# Side-chain replacements in a minibinder against a DUF3168 domain-containing protein

A protein surface that mixes small nonpolar side chains with polar and charged ones poses a double problem: a binder must cover the former closely without stripping the latter of hydrogen-bond partners. The site studied here, on a DUF3168 domain-containing protein from a Sphingomonadales bacterium, was of this kind. An 87-residue minibinder was varied against it, with each round of replacements made on the running best. All structures and binding effects were computed, and none was measured.

Target sequence: MMDLQAAFRARLVANTTINSLTGGRVAWGGRPQGTALPAIVLTKAAPGQDWTHGGTDGLIRPWVQFDIWSATYPSGAAIAVAVQSEMQRLTDVTAGGWVFKAPGELVGDQWPGPEDLPGGGTAYRVIQDYRFWAQPA

Starting binder sequence: SEEGPMTALEPLLIATLEFIRERGSFTLRSIRGILRIVAENFDPRNPAERRLAREFLEVVAANYPGLREDAEAEFRRLVELVRRASQ

In silico complex, binder last:
């Protein structure tokens, strides 16, 4: 059984549209310097979330932020649509020894303008927050 | 193949149409954002973009009347761009 973060990433990259659009560049934590675009950066949307133990059935309710970076706005938007489609599936998804309960809830949806990159150039960002229930399979 | 001079706009439109067909609805903020991005990046010389944008607008009009009303300016802008491109 993977830890929850690894299992969640595995679920996302198993989606062929997300994988194709991002080139598999889906990672927890900050975006590494020099990471190719487009990419998804995953973070805990609120500090202090405890994903090590759940209630009676090991059920937990993660809150995850997707920070979707792209070289063009349409590319980032396409990734955001694919992420929403995956997160809001009507059936439970099992990955990495975890059951992700359907559907995920979109609780944050921000479409900021472009940002200047430290090394020059411009990147676009779409920020989406999801809450969902998960438990060990 | 879709690899020619295409931008990411075609994948955006395809993903959006698939989502609507399978799941039903976007939020107002999301559909307004998509409408705006399509209008700002629309290439009237690209037949795939013309076809997909027309289909997207038809689906929005048929299935999301309240959303169309709430995003009227964005909807009307794209309708006009697609209409002109088809002449």
């Amino acid at each position: 059984m993977m830890d929850l973060q690894a299992a969640f990433r595995a679920r996302l990259v198993a989606n062929t549209t997300i994988n194709s659009l991002t080139g598999g560049r889906v990672a927890w934590g900050g975006r590494p310097q020099g990471t190719a675009l487009p990419a998804i950066v995953l973070t805990k949307a609120a500090p202090g979330q405890d994903w090590t133990h759940g209630g009676t059935d090991g059920l937990i309710r993660p809150w995850v932020q997707f920070d979707i970076w792209s070289a063009t706005y349409p590319s980032g938007a396409a990734i955001a649509v694919a992420v929403q489609s995956e997160m809001q599936r009507l059936t439970d998804v099992t990955a990495g020894g975890w059951v992700f309960k359907a559907p995920g809830e979109l609780v944050g949806d921000q479409w900021p303008g472009p940002e200047d990159l430290p090394g020059g150039g411009t990147a676009y960002r779409v920020i989406q927050d999801y809450r969902f229930w998960a438990q060990p399979a | 193949s879709e690899e020619g001079p295409m931008t990411a706009l075609e994948p955006l439109l395809i993903a959006t149409l698939e989502f609507i067909r399978e799941r039903g609805s976007f939020t107002l903020r999301s559909i307004r954002g998509i409408l705006r991005i399509v209008a700002e990046n629309f290439d009237p010389r690209n037949p795939a973009e013309r076809r997909l944008a027309r289909e997207f607008l038809e689906v929005v009009a048929a299935n999301y009347p309240g959303l169309r009303e709430d995003a009227e300016a964005e909807f009307r802008r794209l309708v006009e761009l697609v209409r002109r491109a088809s002449q």

In the starting model, the binder's first helix lay along the helical stretch of the target from Pro74 to Ser85. The following binder loop and second helix added contacts there and reached target Asp109, in a strand, and Trp111, in a loop.

## Round 1: p.Arg29Lys

The p.Arg29Lys replacement was expected to leave affinity for the target intact. Arg29, in the binder's second helix, had hydrogen-bonded to the backbone of target Asp109, whereas lysine only grazed that residue. Either the bond contributed little or the retained positive charge compensated. The replacement was not kept.

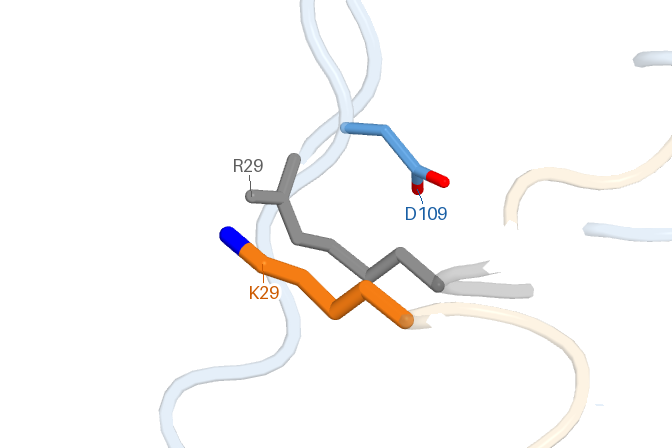
Binder p.Arg29Lys beside target Asp109, with the old side chain in gray, the new one in orange and target residues in blue. Only one of the repeated predictions is pictured each time, with dashes for its possible hydrogen bonds; the description keeps to bonds found in a majority of the models.

## Round 2: p.Ala15Gly/p.Phe26Val/p.Ile37Leu

The p.Ala15Gly/p.Phe26Val/p.Ile37Leu variant was predicted to perform far worse than the running best and was discarded. Binder Ala15 (first helix) and Phe26 (loop) had both rested on target Val81, and Ile37 (second helix) on target Tyr73, Pro74 and Trp111. The variant could not be placed reliably. Shrinking two side chains and reshaping a third may have loosened this nonpolar packing, but their effects were inseparable.

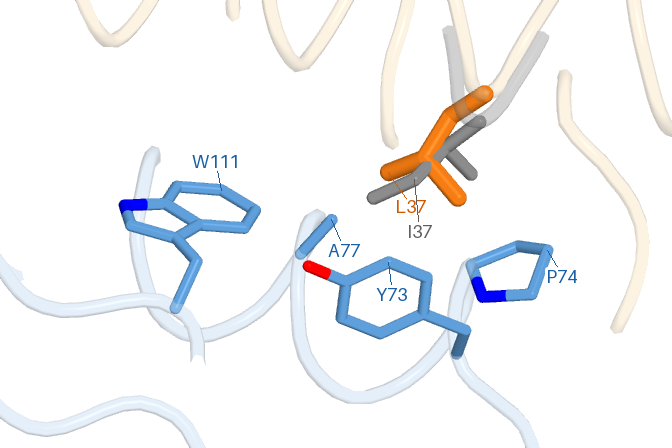
Binder p.Ile37Leu with target Tyr73, Pro74, Ala77 and Trp111.

## Round 3: p.Phe19Glu

Set against the running best, p.Phe19Glu showed far inferior predicted binding and was dropped. Phe19, in the binder's first helix, had lain against target Gln84 and Ser85, and with glutamate no dependable binding mode emerged. Although both target residues are polar, they probably served as a packing surface for the ring, which a flexible, charged side chain would cover poorly.

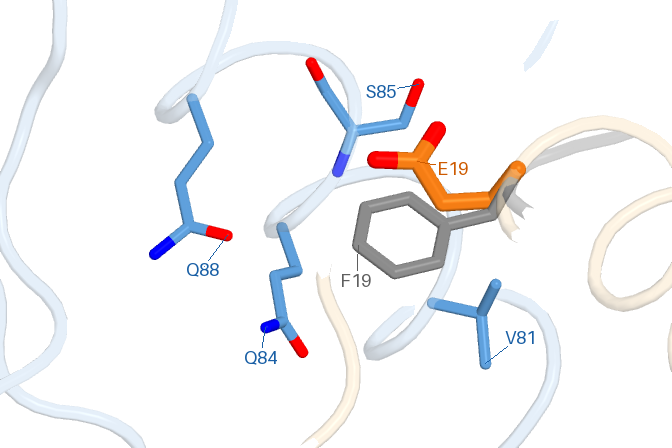
Binder p.Phe19Glu, laid onto the earlier design's pose, with target Val81, Gln84, Ser85 and Gln88.

## Round 4: p.Ser30Thr

Owing to p.Ser30Thr, the modelled complex strengthened, and this variant became the running best. Both serine and threonine at this position in the binder's second helix hydrogen-bonded to target Asp109, so the contacts did not explain the gain. Threonine's added methyl group may have steadied the hydroxyl facing its acidic partner.

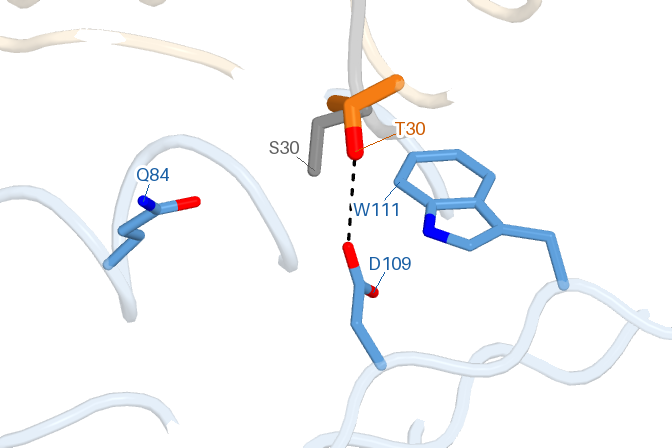
Binder p.Ser30Thr with target Gln84, Asp109 and Trp111.

## Round 5: p.Ser25Val/p.Phe26Tyr

According to the prediction, p.Ser25Val/p.Phe26Tyr made the binder much worse at holding the target, and the pair was rejected. In the binder loop, Ser25 had brushed target Gln84 and Phe26 had leaned on target Val81. The variant's position on the target was uncertain. A tyrosine hydroxyl might fit poorly in a nonpolar contact, but the branched valine could equally have disturbed the loop.

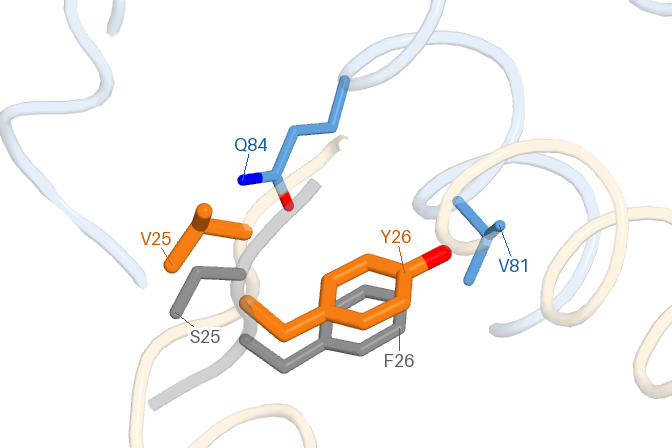
Binder p.Ser25Val/p.Phe26Tyr with target Val81 and Gln84.

## Round 6: p.Ala8Asp/p.Glu22Gln

The p.Ala8Asp/p.Glu22Gln pair was expected to raise affinity for the target, and both replacements were carried forward. Near the start of the binder's first helix, Ala8 had touched target Pro74, while Asp8 instead packed against and hydrogen-bonded to Thr72 in a target loop. Later in the same binder helix, position 22 only skimmed target Ser85, before and after. The new bond was a plausible source of the gain, although removal of the Glu22 charge may also have mattered.

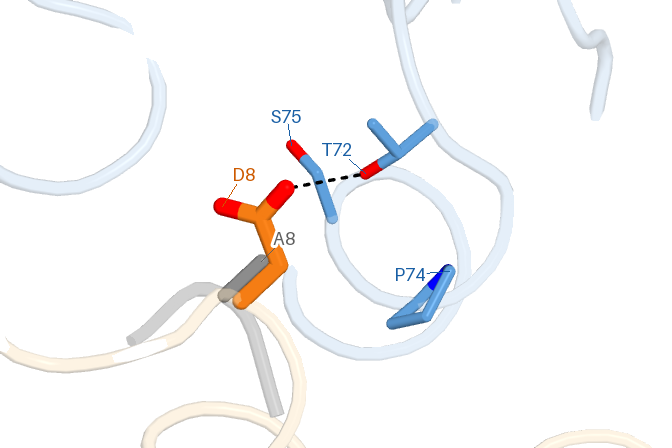
Binder p.Ala8Asp with target Thr72, Pro74 and Ser75.

## Round 7: p.Gly66Asn

The p.Gly66Asn variant was predicted to perform on par with the running best and was not adopted. Position 66, in the binder's fourth helix, made no persistent contact with the target as either residue, which probably explained why an added amide mattered so little.

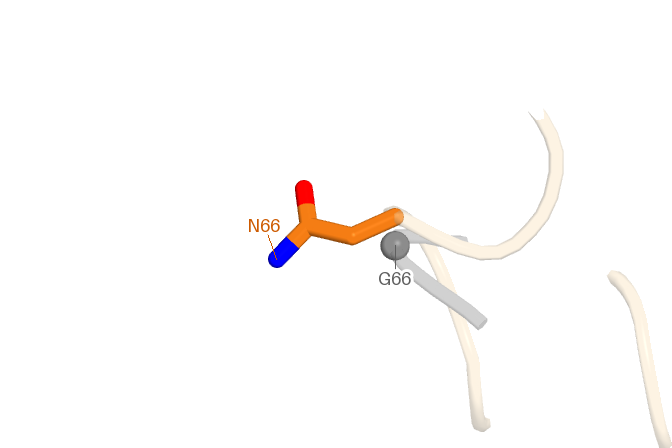
Binder p.Gly66Asn, with no target residue near enough to be drawn.

## Round 8: p.Leu12Phe/p.Thr27Asp/p.Ile34Leu

When p.Leu12Phe/p.Thr27Asp/p.Ile34Leu was compared with the running best, its computed binding was far inferior, and it was set aside. Leu12, in the binder's first helix, had covered target Pro74, Ala77 and Ala78. Binder Thr27 (loop) and Ile34 (second helix) had made only marginal contact with target Asp109 and Val81, respectively. No credible complex was obtained. Crowding by the larger ring and repulsion between the two aspartates were both possible causes.

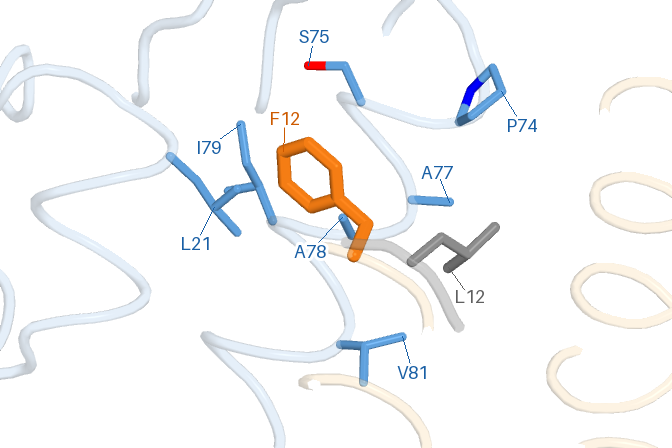
Binder p.Leu12Phe, laid onto the earlier design's pose, with target Leu21, Pro74, Ala77, Ala78 and Val81 among the residues drawn.

## Round 9: p.Arg29Lys

With p.Arg29Lys, now made on the updated running best, the modelled complex held about as well as before, and arginine was retained. This time binder Arg29 had been only loosely in touch with target Asp109, and lysine formed the bond to its backbone. The reversal of round 1 suggested that this bond came and went with little consequence when either basic residue was present.

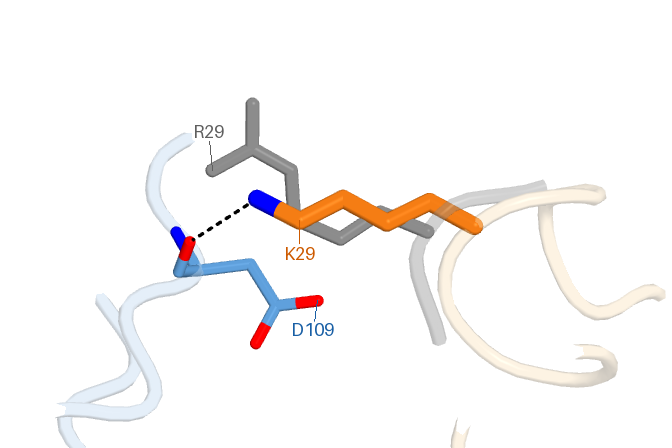
Binder p.Arg29Lys with target Asp109.

## Round 10: p.Asp8Arg/p.Arg29Glu/p.Asn41Arg

The prediction indicated that p.Asp8Arg/p.Arg29Glu/p.Asn41Arg left the binder far less able to hold the target, so none was kept. Binder Asp8 had bonded to target Thr72, Arg29 had lain near target Asp109, and Asn41, in the second helix, had packed against target Pro74. The variant found no trustworthy placement. Glutamate may have repelled Asp109, or the long arginines may have crowded the region around Thr72 and Pro74.

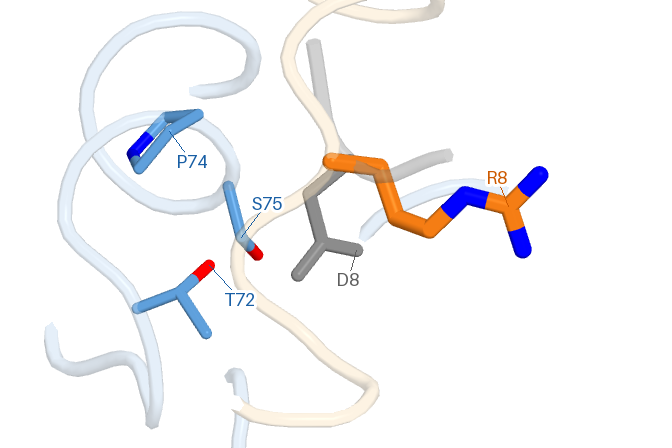
Binder p.Asp8Arg, laid onto the earlier design's pose, with target Thr72, Pro74 and Ser75.

## Round 11: p.Asp8Ala/p.Phe19Gln/p.Phe26Ile

The p.Asp8Ala/p.Phe19Gln/p.Phe26Ile combination was expected to lower affinity sharply and was discarded. It removed the binder carboxylate that bonded to target Thr72, the ring over target Gln84 and Ser85, and the ring then touching target Val81 and Gln84. The new contacts could not be established. Since earlier designs had accommodated Ala8, suspicion fell mainly on the loss of one or both phenylalanines.

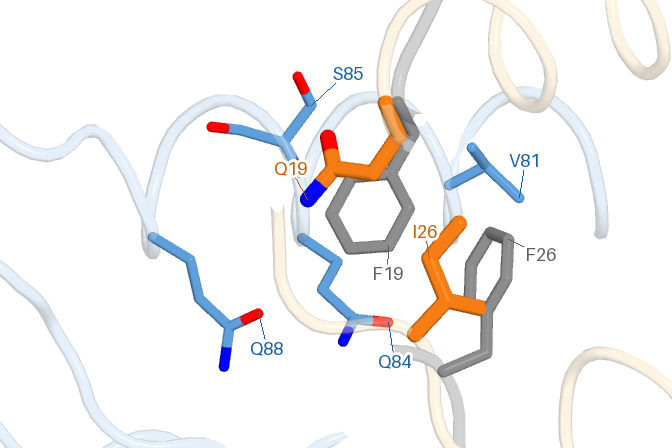
Binder p.Phe19Gln/p.Phe26Ile, laid onto the earlier design's pose, with target Val81, Gln84, Ser85 and Gln88.

## Round 12: p.Asp8Ser/p.Leu12His/p.Ile34Thr

Against the target, the p.Asp8Ser/p.Leu12His/p.Ile34Thr variant was predicted to perform far worse than the running best and was not retained. Binder Asp8 had engaged target Thr72, Leu12 the target's Pro74, Ala77 and Ala78, and Ile34 the edge of target Val81. The resulting arrangement was too uncertain to interpret. Polar residues at positions 12 and 34 may have weakened nonpolar packing, and the shorter serine may have missed Thr72.

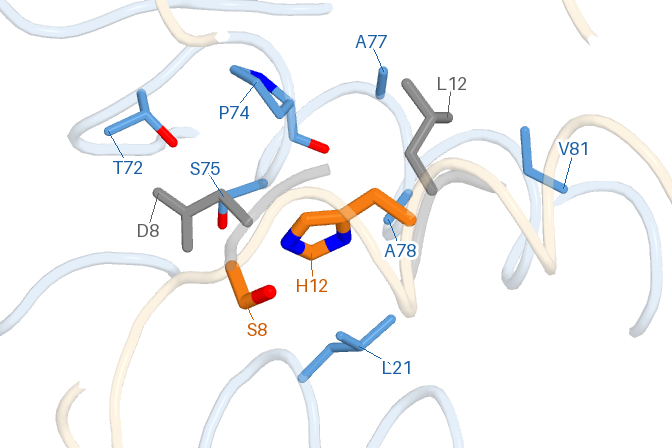
Binder p.Asp8Ser/p.Leu12His with target Thr72, Pro74, Ala77 and Ala78 among the residues drawn.

## Round 13: p.Leu12Phe

The p.Leu12Phe variant was set against the running best, and its predicted binding was far inferior, so leucine stayed. The binder's contact with target Pro74, Ala77 and Ala78 gave way to an unresolved binding mode. This replacement alone could therefore have accounted for the loss in round 8. Small target side chains allow helices to approach closely, probably leaving too little room for a rigid ring.

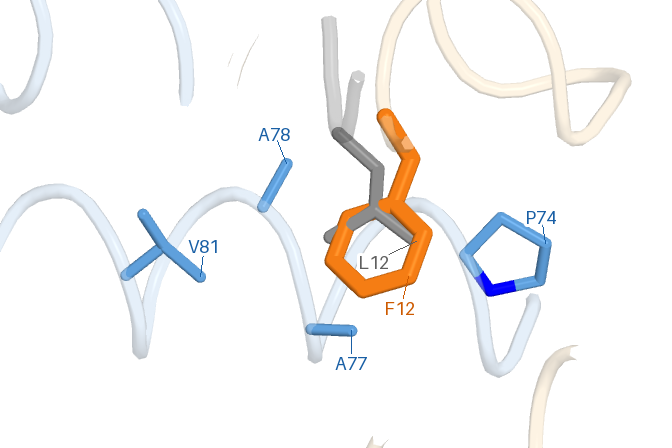
Binder p.Leu12Phe with target Pro74, Ala77, Ala78 and Val81.

## Round 14: p.Leu12Ile

Owing to p.Leu12Ile, the modelled complex weakened greatly, and the replacement was rejected. Where leucine had fitted against target Pro74, Ala77 and Ala78, isoleucine gave no reliable binder placement. The two residues match in size and are both hydrophobic, but isoleucine branches nearer the backbone. Together with round 13, this implied that the position required a particular shape.

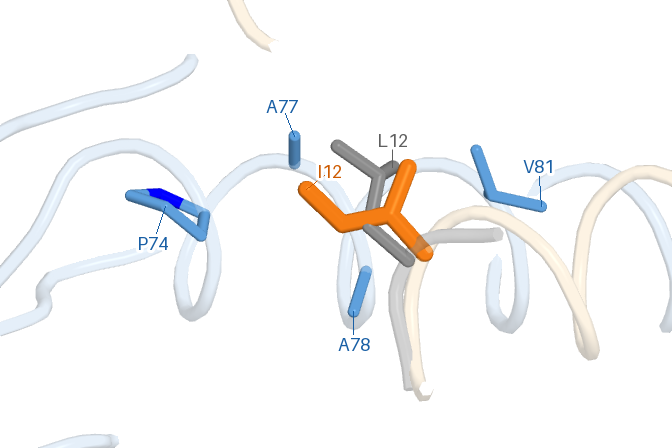
Binder p.Leu12Ile with target Pro74, Ala77, Ala78 and Val81.

## Round 15: p.Phe19Tyr/p.Phe26Leu

According to the prediction, p.Phe19Tyr/p.Phe26Leu made the binder much worse at holding the target, and both phenylalanines were retained. These binder rings had together covered target Val81, Gln84 and Ser85, and the variant could not be positioned with confidence. Tyrosine added a hydroxyl to one ring and leucine removed the other, so this round could not show whether tyrosine alone was tolerated.

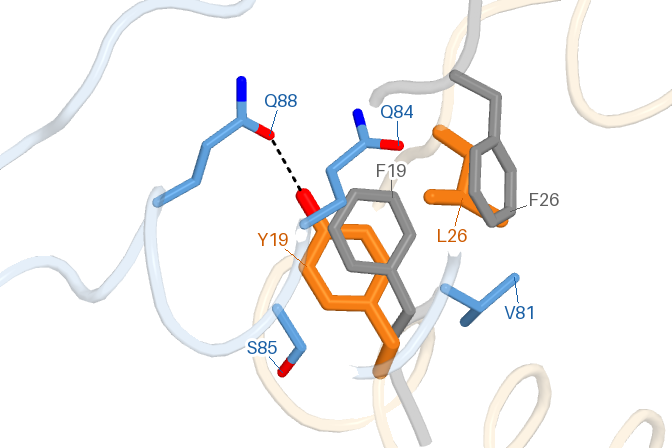
Binder p.Phe19Tyr/p.Phe26Leu with target Val81, Gln84, Ser85 and Gln88.

## Round 16: p.Asp8Leu/p.Leu12Pro

The p.Asp8Leu/p.Leu12Pro pair was expected to lower affinity substantially and was dropped. Binder Asp8 had bonded to target Thr72, and Leu12 had covered target Pro74, Ala77 and Ala78. No convincing interface replaced these contacts. Leucine's side chain cannot form that bond, and proline, lacking a backbone amide hydrogen, may have distorted the binder's first helix.

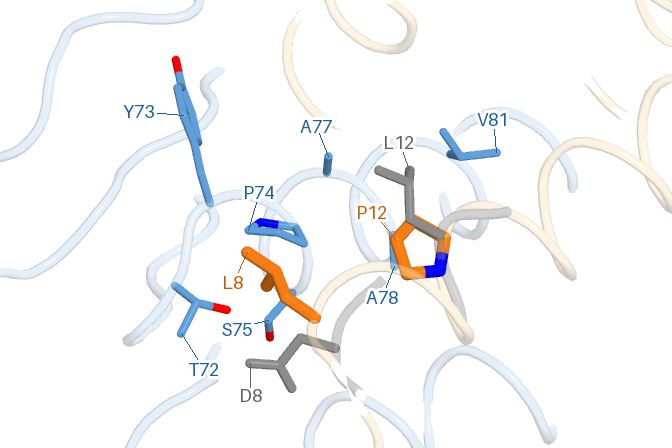
Binder p.Asp8Leu/p.Leu12Pro, laid onto the earlier design's pose, with target Thr72, Pro74, Ala77 and Ala78 among the residues drawn.

## Round 17: p.Phe26Leu

The p.Phe26Leu variant was computed to perform far worse than the running best and was not kept. In the binder loop, phenylalanine had packed against target Val81 and Gln84, whereas leucine lost Val81 and scarcely reached Gln84. The ring's reach and flat face thus appeared important, and their loss could by itself have explained round 15.

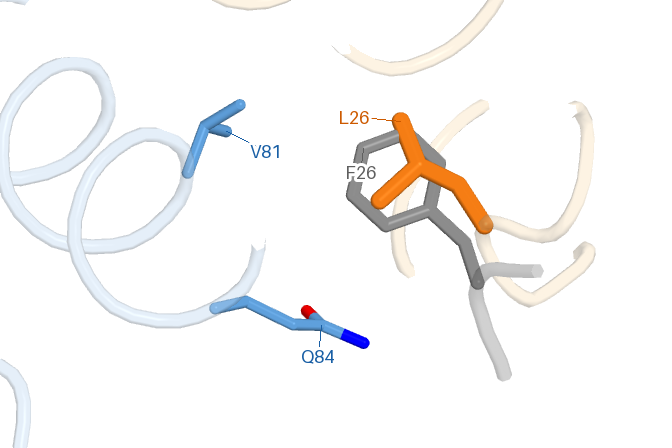
Binder p.Phe26Leu with target Val81 and Gln84.

## Round 18: p.Thr16Ser/p.Gly33His/p.Asn41His

Set against the running best, p.Thr16Ser/p.Gly33His/p.Asn41His showed far superior predicted binding, and all three replacements were adopted. In the binder's second helix, Gly33 had made no lasting target contact, whereas His33 packed against target Trp111. His41 rested on target Pro74, as asparagine had, and position 16 in the first helix remained at the fringe of target Val81. Histidine rings suit tryptophan and proline surfaces, and replacing glycine can stabilize a helix. The new Trp111 contact was an attractive explanation, but no replacement was tested alone.

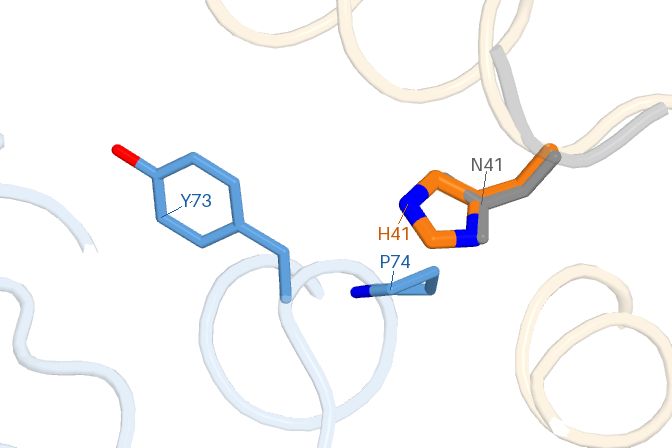
Binder p.Asn41His with target Tyr73 and Pro74.

## The resulting design

The best design overall carried p.Ala8Asp/p.Thr16Ser/p.Glu22Gln/p.Ser30Thr/p.Gly33His/p.Asn41His. It was predicted to bind far better than the starting binder, with a confidently modelled interface.

Final binder sequence: SEEGPMTDLEPLLIASLEFIRQRGSFTLRTIRHILRIVAEHFDPRNPAERRLAREFLEVVAANYPGLREDAEAEFRRLVELVRRASQ

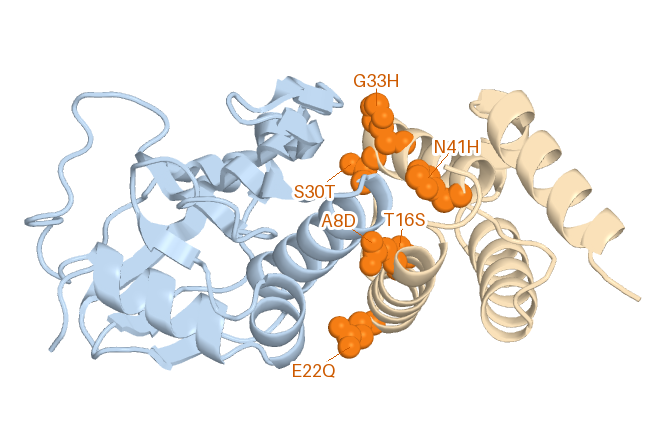
The whole final complex, with the target in pale blue, the binder in pale orange and side chains that differ from the start as orange spheres.

## What the predictions favored at this site

The predictions favored a closely fitted nonpolar center: binder Leu12 over target Ala77 and Ala78, Phe26 on Val81, and Phe19 across Gln84 and Ser85. Single replacements at each were very costly, arguing against phenylalanine or isoleucine at 12, leucine at 26 and glutamate at 19. Binder Ala15 on target Val81, and Ile37 against target Tyr73, Pro74 and Trp111, extended this packing but were never varied alone. Binder Leu9 and Pro11 also touched target Pro74 and Leu21, respectively, and went untested.

Around that center, the predictions favored short hydrogen-bonding side chains and added rings. Binder Thr30 was preferred to serine opposite target Asp109, and either arginine or lysine served at position 29. Binder Asp8 at target Thr72, His33 on Trp111 and His41 on Pro74 were supported only as members of combinations. Acidic binder residues near target Asp109 appeared only in poorly performing combinations and warranted caution. The clearest thing to avoid was altering the central leucine and phenylalanines, where even conservative replacements could bring large predicted losses.